# Reshaping an antibody against a Streptomyces DUF6193 protein

The antibody in this study covered a largely helical surface near the N-terminus of a DUF6193 family natural product biosynthesis protein from an unclassified Streptomyces. Hydrophobic side chains lay at the centre of this surface, with glutamates on one flank and arginines on the other.

Target sequence: MAVVAPFLRIWELAEARERGETEAVAVRWRRLREAAARMPDTALHDLVEAAFRQERLRALSPGRSTCRLTFSRRAAPPVRDDLPGAMPVGNGRYRVRFADGRLQELDGAAQAVAVILAALPGDAVPRT

Starting antibody Fv: VH: QVQLQQSGPGLVKPSGTLSLTCAVSGASISSNYGWSWVRQSPGRGLEWIGGIKSSGITVYSPSLKSRVTMSVDQPKNQFSLHLTSVTAADTAVYYCARNTYDLLYWGQGTLVTVSS VL: DIQLTQSPSSLSVSVGDRVTITCRASQAIGKELAWYQQKPGKAPKLLLYAARNLESGVPSRFSGSGSGTDFTLTISSLQPEDFATYYCQHSDEQIFFGGGTKVEIK

Predicted starting complex, target first:
Amino acid sequence: MAVVAPFLRIWELAEARERGETEAVAVRWRRLREAAARMPDTALHDLVEAAFRQERLRALSPGRSTCRLTFSRRAAPPVRDDLPGAMPVGNGRYRVRFADGRLQELDGAAQAVAVILAALPGDAVPRT
Amino acid sequence: QVQLQQSGPGLVKPSGTLSLTCAVSGASISSNYGWSWVRQSPGRGLEWIGGIKSSGITVYSPSLKSRVTMSVDQPKNQFSLHLTSVTAADTAVYYCARNTYDLLYWGQGTLVTVSS
Amino acid sequence: DIQLTQSPSSLSVSVGDRVTITCRASQAIGKELAWYQQKPGKAPKLLLYAARNLESGVPSRFSGSGSGTDFTLTISSLQPEDFATYYCQHSDEQIFFGGGTKVEIK
Repeated sequence: MAVVAPFLRIWELAEARERGETEAVAVRWRRLREAAARMPDTALHDLVEAAFRQERLRALSPGRSTCRLTFSRRAAPPVRDDLPGAMPVGNGRYRVRFADGRLQELDGAAQAVAVILAALPGDAVPRT
Repeated sequence: QVQLQQSGPGLVKPSGTLSLTCAVSGASISSNYGWSWVRQSPGRGLEWIGGIKSSGITVYSPSLKSRVTMSVDQPKNQFSLHLTSVTAADTAVYYCARNTYDLLYWGQGTLVTVSS
Repeated sequence: DIQLTQSPSSLSVSVGDRVTITCRASQAIGKELAWYQQKPGKAPKLLLYAARNLESGVPSRFSGSGSGTDFTLTISSLQPEDFATYYCQHSDEQIFFGGGTKVEIK
């Protein structure tokens, strides 16, 4: 069985970007949620879904480095490492990394996302 | 039958520009397919360089993005690769290919040697 | 970036043998994996796409399986024309290739 969408995956983000930053951010969220949902370990998927439920985080472009969930103001490079993010660390716990490099461990994805939200700078909205 | 025929110089001086052209027959360049370049060398294996659609939309490998441009010549049914500031590390066999599901149709390959 | 690790890097086999080649992705990629065959001096040739679908004209002795991170290419009964190097490939925002598996005559 062939899936037409995978035929054009490398073009999908570039074409969405031509339609606007909101569209490009939506593509990155969809891809991340799909990838996380297919992992055998649910820890990252729980974090991604908890973040997706938050309007302010949904407006940011998500990223993934191995198991770490990151955020940026734009879907396209260059990516700045100046927004808080998180990664699972086992046993239902998550480590939040703040922009200043501080680390905080929390019990549960919802708690990690709440901490990320509280730490977002007021200007953390995608630029057009 | 869809055929991709490559042309361009096989020898480029260091710091020069590598330029290759791929002529497409049996299909229109302005179809909804992408048109890609891939290179292969003993040190790096197969490496995707980037691609272009007839609309002008490009996607380039991040490691090469600063040195790569691609273009489409719709009247000639051709697409081209330009790689600037080449070094010996850019010595490779270069292939053009059509992006359908994956890379289905490939050109014959062009060995490009970067040497003084 | 996604890394595709193929194993083995080479193997020596006889005509008629069952051959299994693996490709492991550094993160889950669903079924978005293709397999290519390359003979010396030739461009790669697409064998399978979406992990298990045979490209038109590819003999039924070739098959693919896997989902997520672990994928296999199987040749049920190796033929003389199957001695070649095999590559896996995934595409997302870029196109990534595995390092290749050389299948050579014992």

Numbering runs sequentially along each chain and follows no antibody scheme. Structures and outcomes alike came from a model that predicts and rates interfaces, with nothing measured in a lab.

At the start, the heavy chain lay against target F7, I10 and W11 and reached the acidic E15 and E18. The light chain shared target I10, touched P6 and L13, and faced R9, R28, R31 and R64. Each mutant was built from the running best and compared with it.

## 1. Heavy-chain G34→F

Heavy-chain G34→F, in CDR-H1, decreased predicted affinity. The glycine had only grazed target W11, and the mutant could not be placed reliably on the target. An aromatic ring beside a tryptophan can add packing, but a glycine may mark a spot with no room for a side chain.

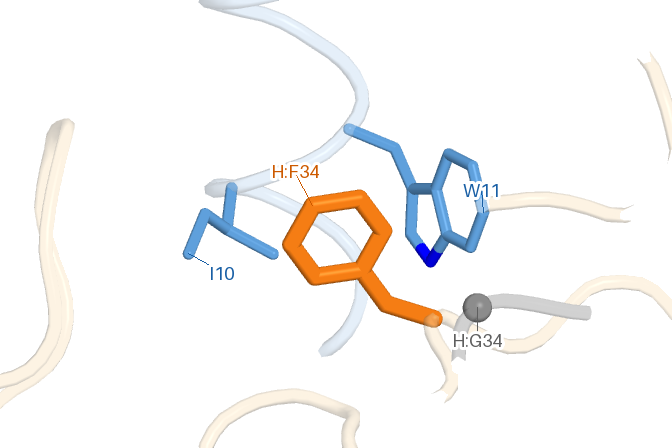
Heavy-chain G34→F near target I10 and W11, with the old side chain gray, the new one orange and target residues blue, as in all close-ups. Only one of the repeated predictions is pictured each time, with dashes for its possible hydrogen bonds; the discussion ignores those that don't recur across predictions.

## 2. Heavy-chain K53→F

With heavy-chain K53→F, in CDR-H2, predicted affinity decreased. The lysine had done two jobs, resting against target W11 and forming a salt bridge with E15. The mutant's position was uncertain, but phenylalanine can offer only the packing, so the missing charge was a plausible cause.

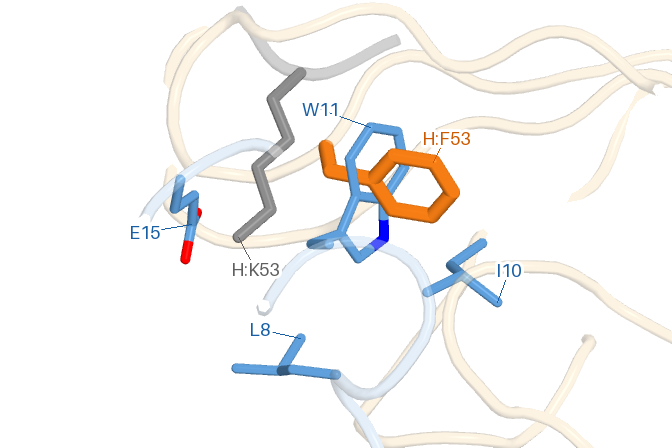
Heavy-chain K53→F, with the mutant laid onto the earlier pose, near target W11 and E15.

## 3. Heavy-chain V59→W

Heavy-chain V59→W, also in CDR-H2, brought a decrease in predicted affinity. Valine had sat against target W11, whereas the tryptophan mutant yielded no dependable model of the complex. Both residues are hydrophobic, which suggested a problem of size or shape.

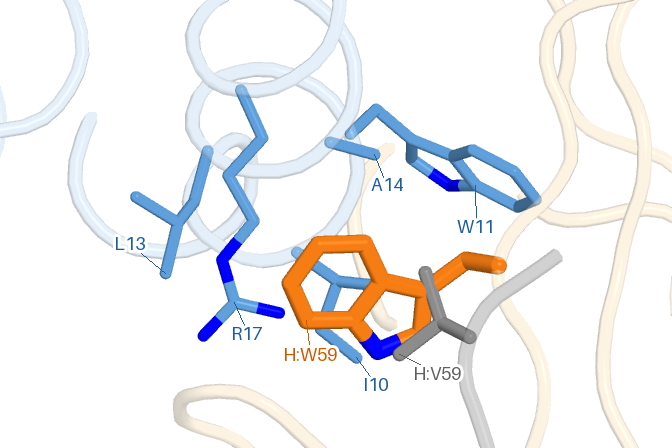
Heavy-chain V59→W among target I10, W11, L13 and A14.

## 4. Heavy-chain I57→R

The CDR-H2 mutation heavy-chain I57→R decreased predicted affinity. Isoleucine had lain against target E15 and E18, where a positive charge might seem a natural partner, yet no convincing arrangement emerged with arginine. Glutamates also have nonpolar stems, and a compact hydrophobic residue may have suited those better. The starting design remained the running best.

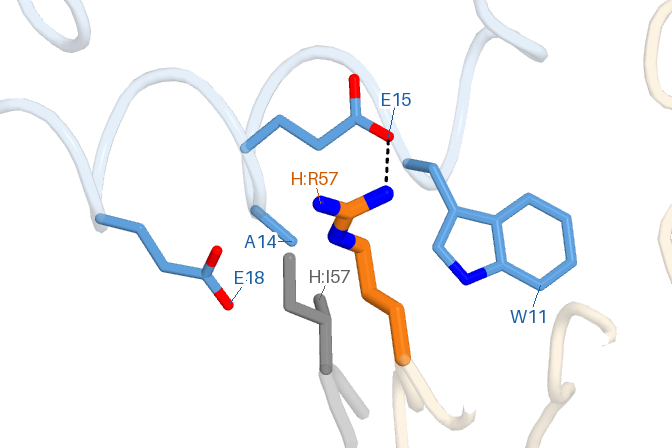
Heavy-chain I57→R beside target W11, A14, E15 and E18.

## 5. Heavy-chain N32→G + light-chain Q27→E

Together, heavy-chain N32→G + light-chain Q27→E increased predicted affinity. In CDR-L1, the glutamine had hydrogen-bonded to target R64 and leaned against it, and the glutamate formed a salt bridge with that same arginine. Heavy-chain position 32, in CDR-H1, had no lasting target contact before or after.

Adding a complementary charge with little change in shape was the visible explanation, although the glycine could have helped by altering its loop. Neither mutation was tested alone, and both were carried forward.

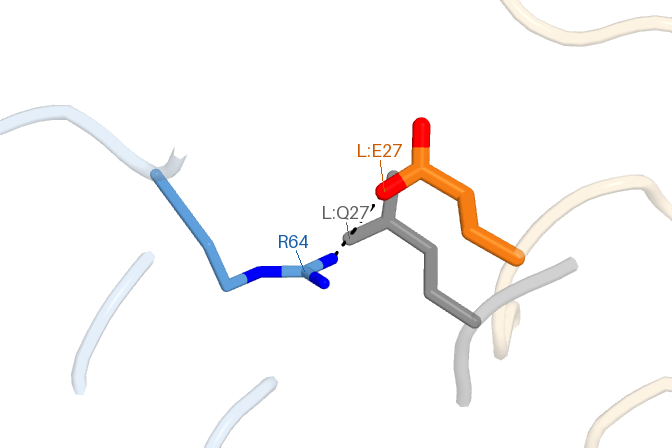
Light-chain Q27→E beside target R64.

## 6. Heavy-chain D102→E + light-chain S91→V + light-chain D92→F

For heavy-chain D102→E + light-chain S91→V + light-chain D92→F, predicted affinity decreased. In CDR-H3, D102 had nestled against target F7, L8 and I10 and hydrogen-bonded to the backbone of F7, R9 and I10. In CDR-L3, S91 had brushed target R9 and I10, while D92 shared a backbone hydrogen bond with I10.

Lengthening the heavy-chain aspartate may have upset this close fit, as may the added light-chain bulk. Without a trustworthy structure or single mutants, the causes could not be separated.

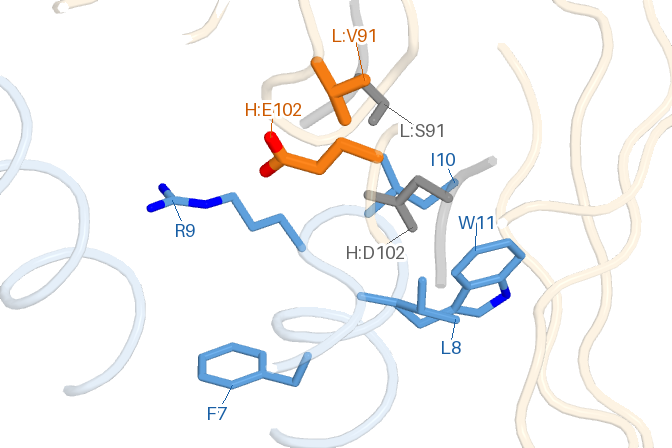
Heavy-chain D102→E + light-chain S91→V along target F7 to W11.

## 7. Light-chain E93→G

Light-chain E93→G, in CDR-L3, led to a decrease in predicted affinity. The glutamate had touched target L13 and formed a salt bridge with R28. Glycine has no side chain for either role and may also have loosened the loop, though the mutant complex was too uncertain to show this.

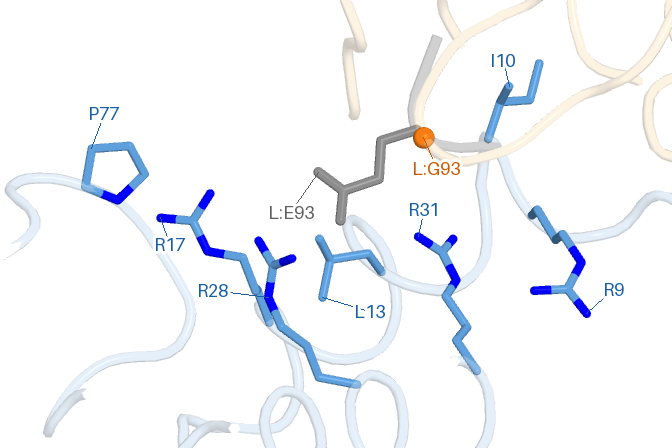
Light-chain E93→G near target L13, R28 and R31.

## 8. Light-chain E93→A + light-chain Q94→G

The pair light-chain E93→A + light-chain Q94→G also decreased predicted affinity and gave no well-defined complex. Q94 had made only glancing contact with target I10. This mutant and the previous one both removed the charge facing target R28, which pointed to a useful salt bridge, although the new glycine may have carried its own cost.

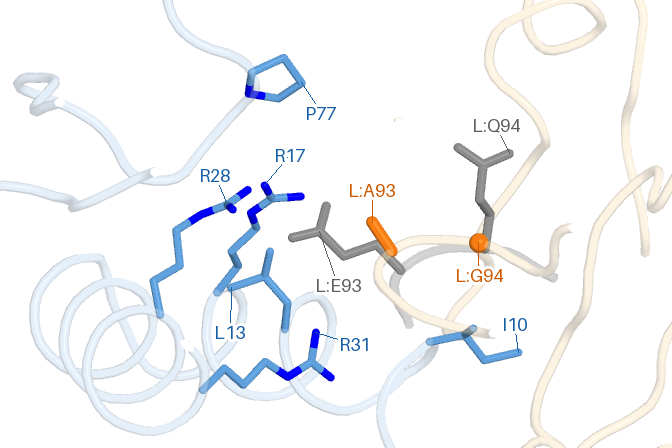
Light-chain E93→A + light-chain Q94→G near target I10, L13, R28 and R31.

## 9. Heavy-chain I52→Y + heavy-chain N99→V

After heavy-chain I52→Y + heavy-chain N99→V, predicted affinity decreased. I52 in CDR-H2 had skimmed target W11, and N99 in CDR-H3 had skimmed both I10 and W11. Such faint contacts did not explain the result, and the mutant could not be positioned with confidence. Mutant 5 stayed the running best.

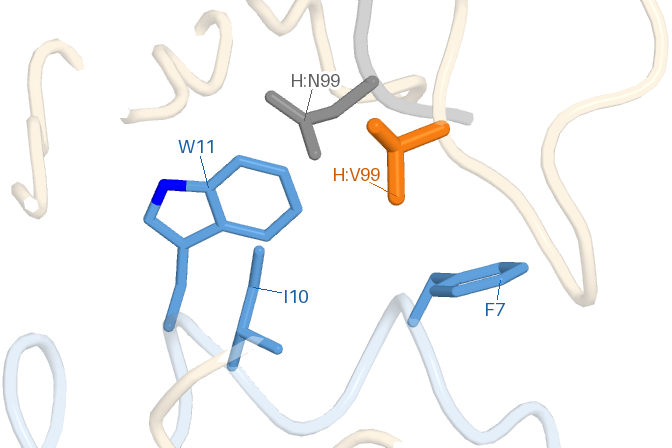
Heavy-chain N99→V near target F7, I10 and W11.

## 10. Heavy-chain L103→P

Heavy-chain L103→P, in CDR-H3, increased predicted affinity. Leucine had pressed against target F7, while proline made no consistent target contact, and the antibody shifted on the target. Heavy-chain V38 and N99 now met target F7, and heavy-chain I57 reached target W11. In exchange, heavy-chain Y101 left target F7, and heavy-chain D102 lost its packing against target L8 and its hydrogen bond to the R9 backbone.

Proline restricts the backbone, so it probably acted indirectly, reshaping the loop and letting other residues close around target F7. This mutant became the running best.

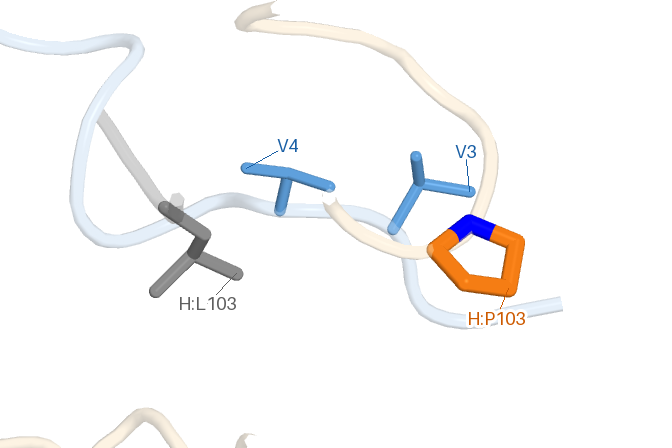
Heavy-chain L103→P near target V3 and V4, with the old antibody laid onto the new pose.

## 11. Heavy-chain D102→Y + light-chain A28→E + light-chain I95→E

Heavy-chain D102→Y + light-chain A28→E + light-chain I95→E decreased predicted affinity sharply. By now D102 had no persistent target contact, but A28 in CDR-L1 lay against target A35 and M39, and I95 in CDR-L3 against target F7 and I10.

No reliable complex was obtained. Both glutamates replaced residues with nonpolar partners, so the cost of burying charge was a likely cause, though no single mutation could be blamed.

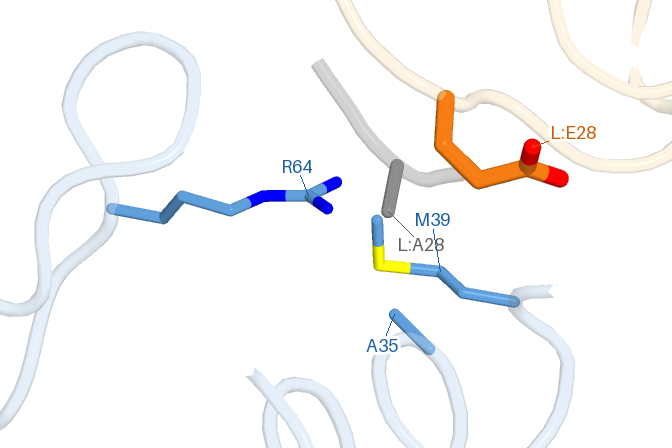
Light-chain A28→E near target A35, M39 and R64.

## 12. Light-chain D92→Y

Light-chain D92→Y produced a large decrease in predicted affinity. The aspartate had used its backbone to hydrogen-bond with target I10 and R31, and the mutant's placement was unresolved. Tyrosine has the same backbone groups, so those bonds alone did not explain the loss. The larger ring may have fitted poorly with the loops as they then stood.

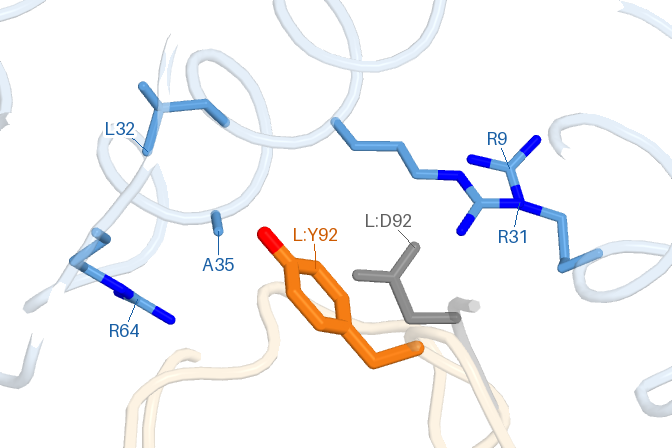
Light-chain D92→Y among target R9, R31, L32 and A35.

## 13. Heavy-chain Y101→S + heavy-chain P103→E + light-chain D92→Y

With heavy-chain Y101→S + heavy-chain P103→E + light-chain D92→Y, predicted affinity increased greatly. In CDR-H3, Y101 had only grazed target V3 and V4, whereas S101 formed a backbone-to-backbone hydrogen bond with V4, which E103 also lightly touched. Light-chain Y92 gave up the backbone bond to target I10 but kept the one to R31, packed against R31 and hydrogen-bonded to the L32 backbone.

Elsewhere, heavy-chain N99 traded a hydrogen bond to target W11 for one to the F7 backbone and packing against L8. Light-chain E27 gained a bond to the backbone of target C67, while light-chain S91 lost one to target R9.

The tyrosine that had been so costly alone was thus accommodated alongside the CDR-H3 mutations, perhaps because they changed how the target sat between the chains. Individual contributions remained unknown, and all three mutations were carried forward.

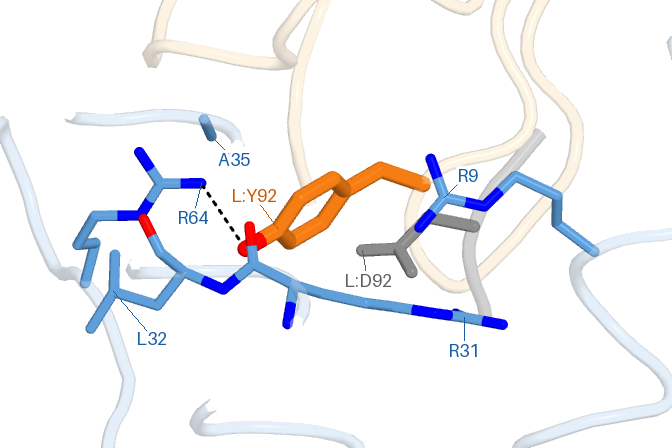
Light-chain D92→Y near target R31, L32, A35 and R64.

## 14. Light-chain G30→P

Light-chain G30→P, in CDR-L1, decreased predicted affinity steeply. Glycine had been in marginal contact with target A35 and R38, and proline packed against A35, so the contacts did not account for the drop. The loop may have needed a backbone shape that glycine permits and proline does not.

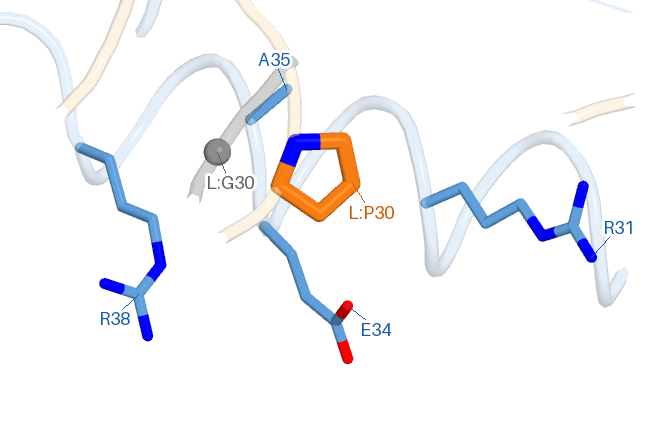
Light-chain G30→P beside target R31, E34, A35 and R38.

## 15. Heavy-chain E103→T + light-chain S91→W

Heavy-chain E103→T + light-chain S91→W caused a large decrease in predicted affinity. The threonine lost the glutamate's faint contact with target V4. The serine had hydrogen-bonded to the backbone of target P6, whereas the tryptophan lay against F7.

The antibody shifted, and its light chain gained contacts with target R31, R38 and R64. However, heavy-chain S36 and V38 lost their packing against target F7, and heavy-chain N99 lost its bond to that residue's backbone. The tryptophan may have won its contact by prying F7 away from the heavy chain, though it was not tested alone.

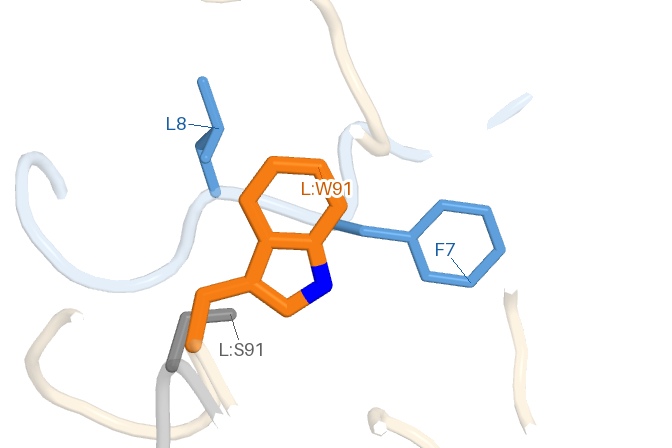
Light-chain S91→W near target F7 and L8, with the old antibody laid onto the new pose.

## 16. Heavy-chain D102→L + light-chain N53→D

For heavy-chain D102→L + light-chain N53→D, predicted affinity decreased. D102 had just reached target V4, and N53, in CDR-L2, had just reached target A2. Neither replacement held a stable contact, and light-chain S67 stopped packing against target R38. These small losses did not identify a clear cause.

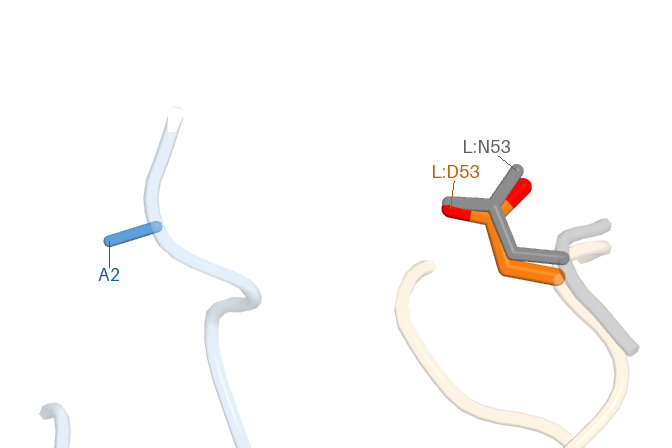
Light-chain N53→D beside target A2.

## The overall best design

Mutant 13 was the overall best, with a confidently modelled interface and far higher predicted affinity than the start. It carried heavy-chain N32→G + Y101→S + L103→E (by way of proline) and light-chain Q27→E + D92→Y.

Final antibody Fv: VH: QVQLQQSGPGLVKPSGTLSLTCAVSGASISSGYGWSWVRQSPGRGLEWIGGIKSSGITVYSPSLKSRVTMSVDQPKNQFSLHLTSVTAADTAVYYCARNTSDELYWGQGTLVTVSS VL: DIQLTQSPSSLSVSVGDRVTITCRASEAIGKELAWYQQKPGKAPKLLLYAARNLESGVPSRFSGSGSGTDFTLTISSLQPEDFATYYCQHSYEQIFFGGGTKVEIK

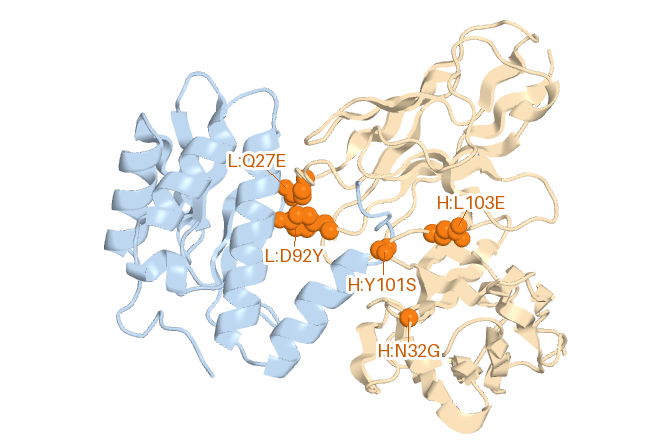
The final complex, with the target pale blue, the antibody pale orange and side chains that differ from the start as orange spheres.

## What this target wants from a binder

The predictions favored a mostly hydrophobic enclosure for target F7, built from heavy-chain S36, V38, N99, L104 and W106 and light-chain Q89, I95 and F97. Heavy-chain W48 and light-chain I95 covered target I10, while the compact heavy-chain I57 and V59 covered target W11. Polar residues at heavy-chain 99 and 101 and light-chain 89 and 91 hydrogen-bonded to the backbone of the target's N-terminal loop.

Around this core, they favored selected charge pairs: heavy-chain K53 with target E15, light-chain E93 with target R28, and light-chain E27 near target R64, although that glutamate finally hydrogen-bonded to the backbone of target T66 and C67. A small nonpolar residue at light-chain 28 suited target A35 and M39. Tyrosine at light-chain 92, against target R31, was favored only alongside the CDR-H3 mutations.

The predictions argued against bulky aromatics around target W11, removing the charges at heavy-chain 53 or light-chain 93, arginine at heavy-chain 57 and proline at light-chain 30. On the weaker evidence of combined mutations, they also disfavored a large ring at light-chain 91 and glutamates at the nonpolar contacts of light-chain 28 and 95.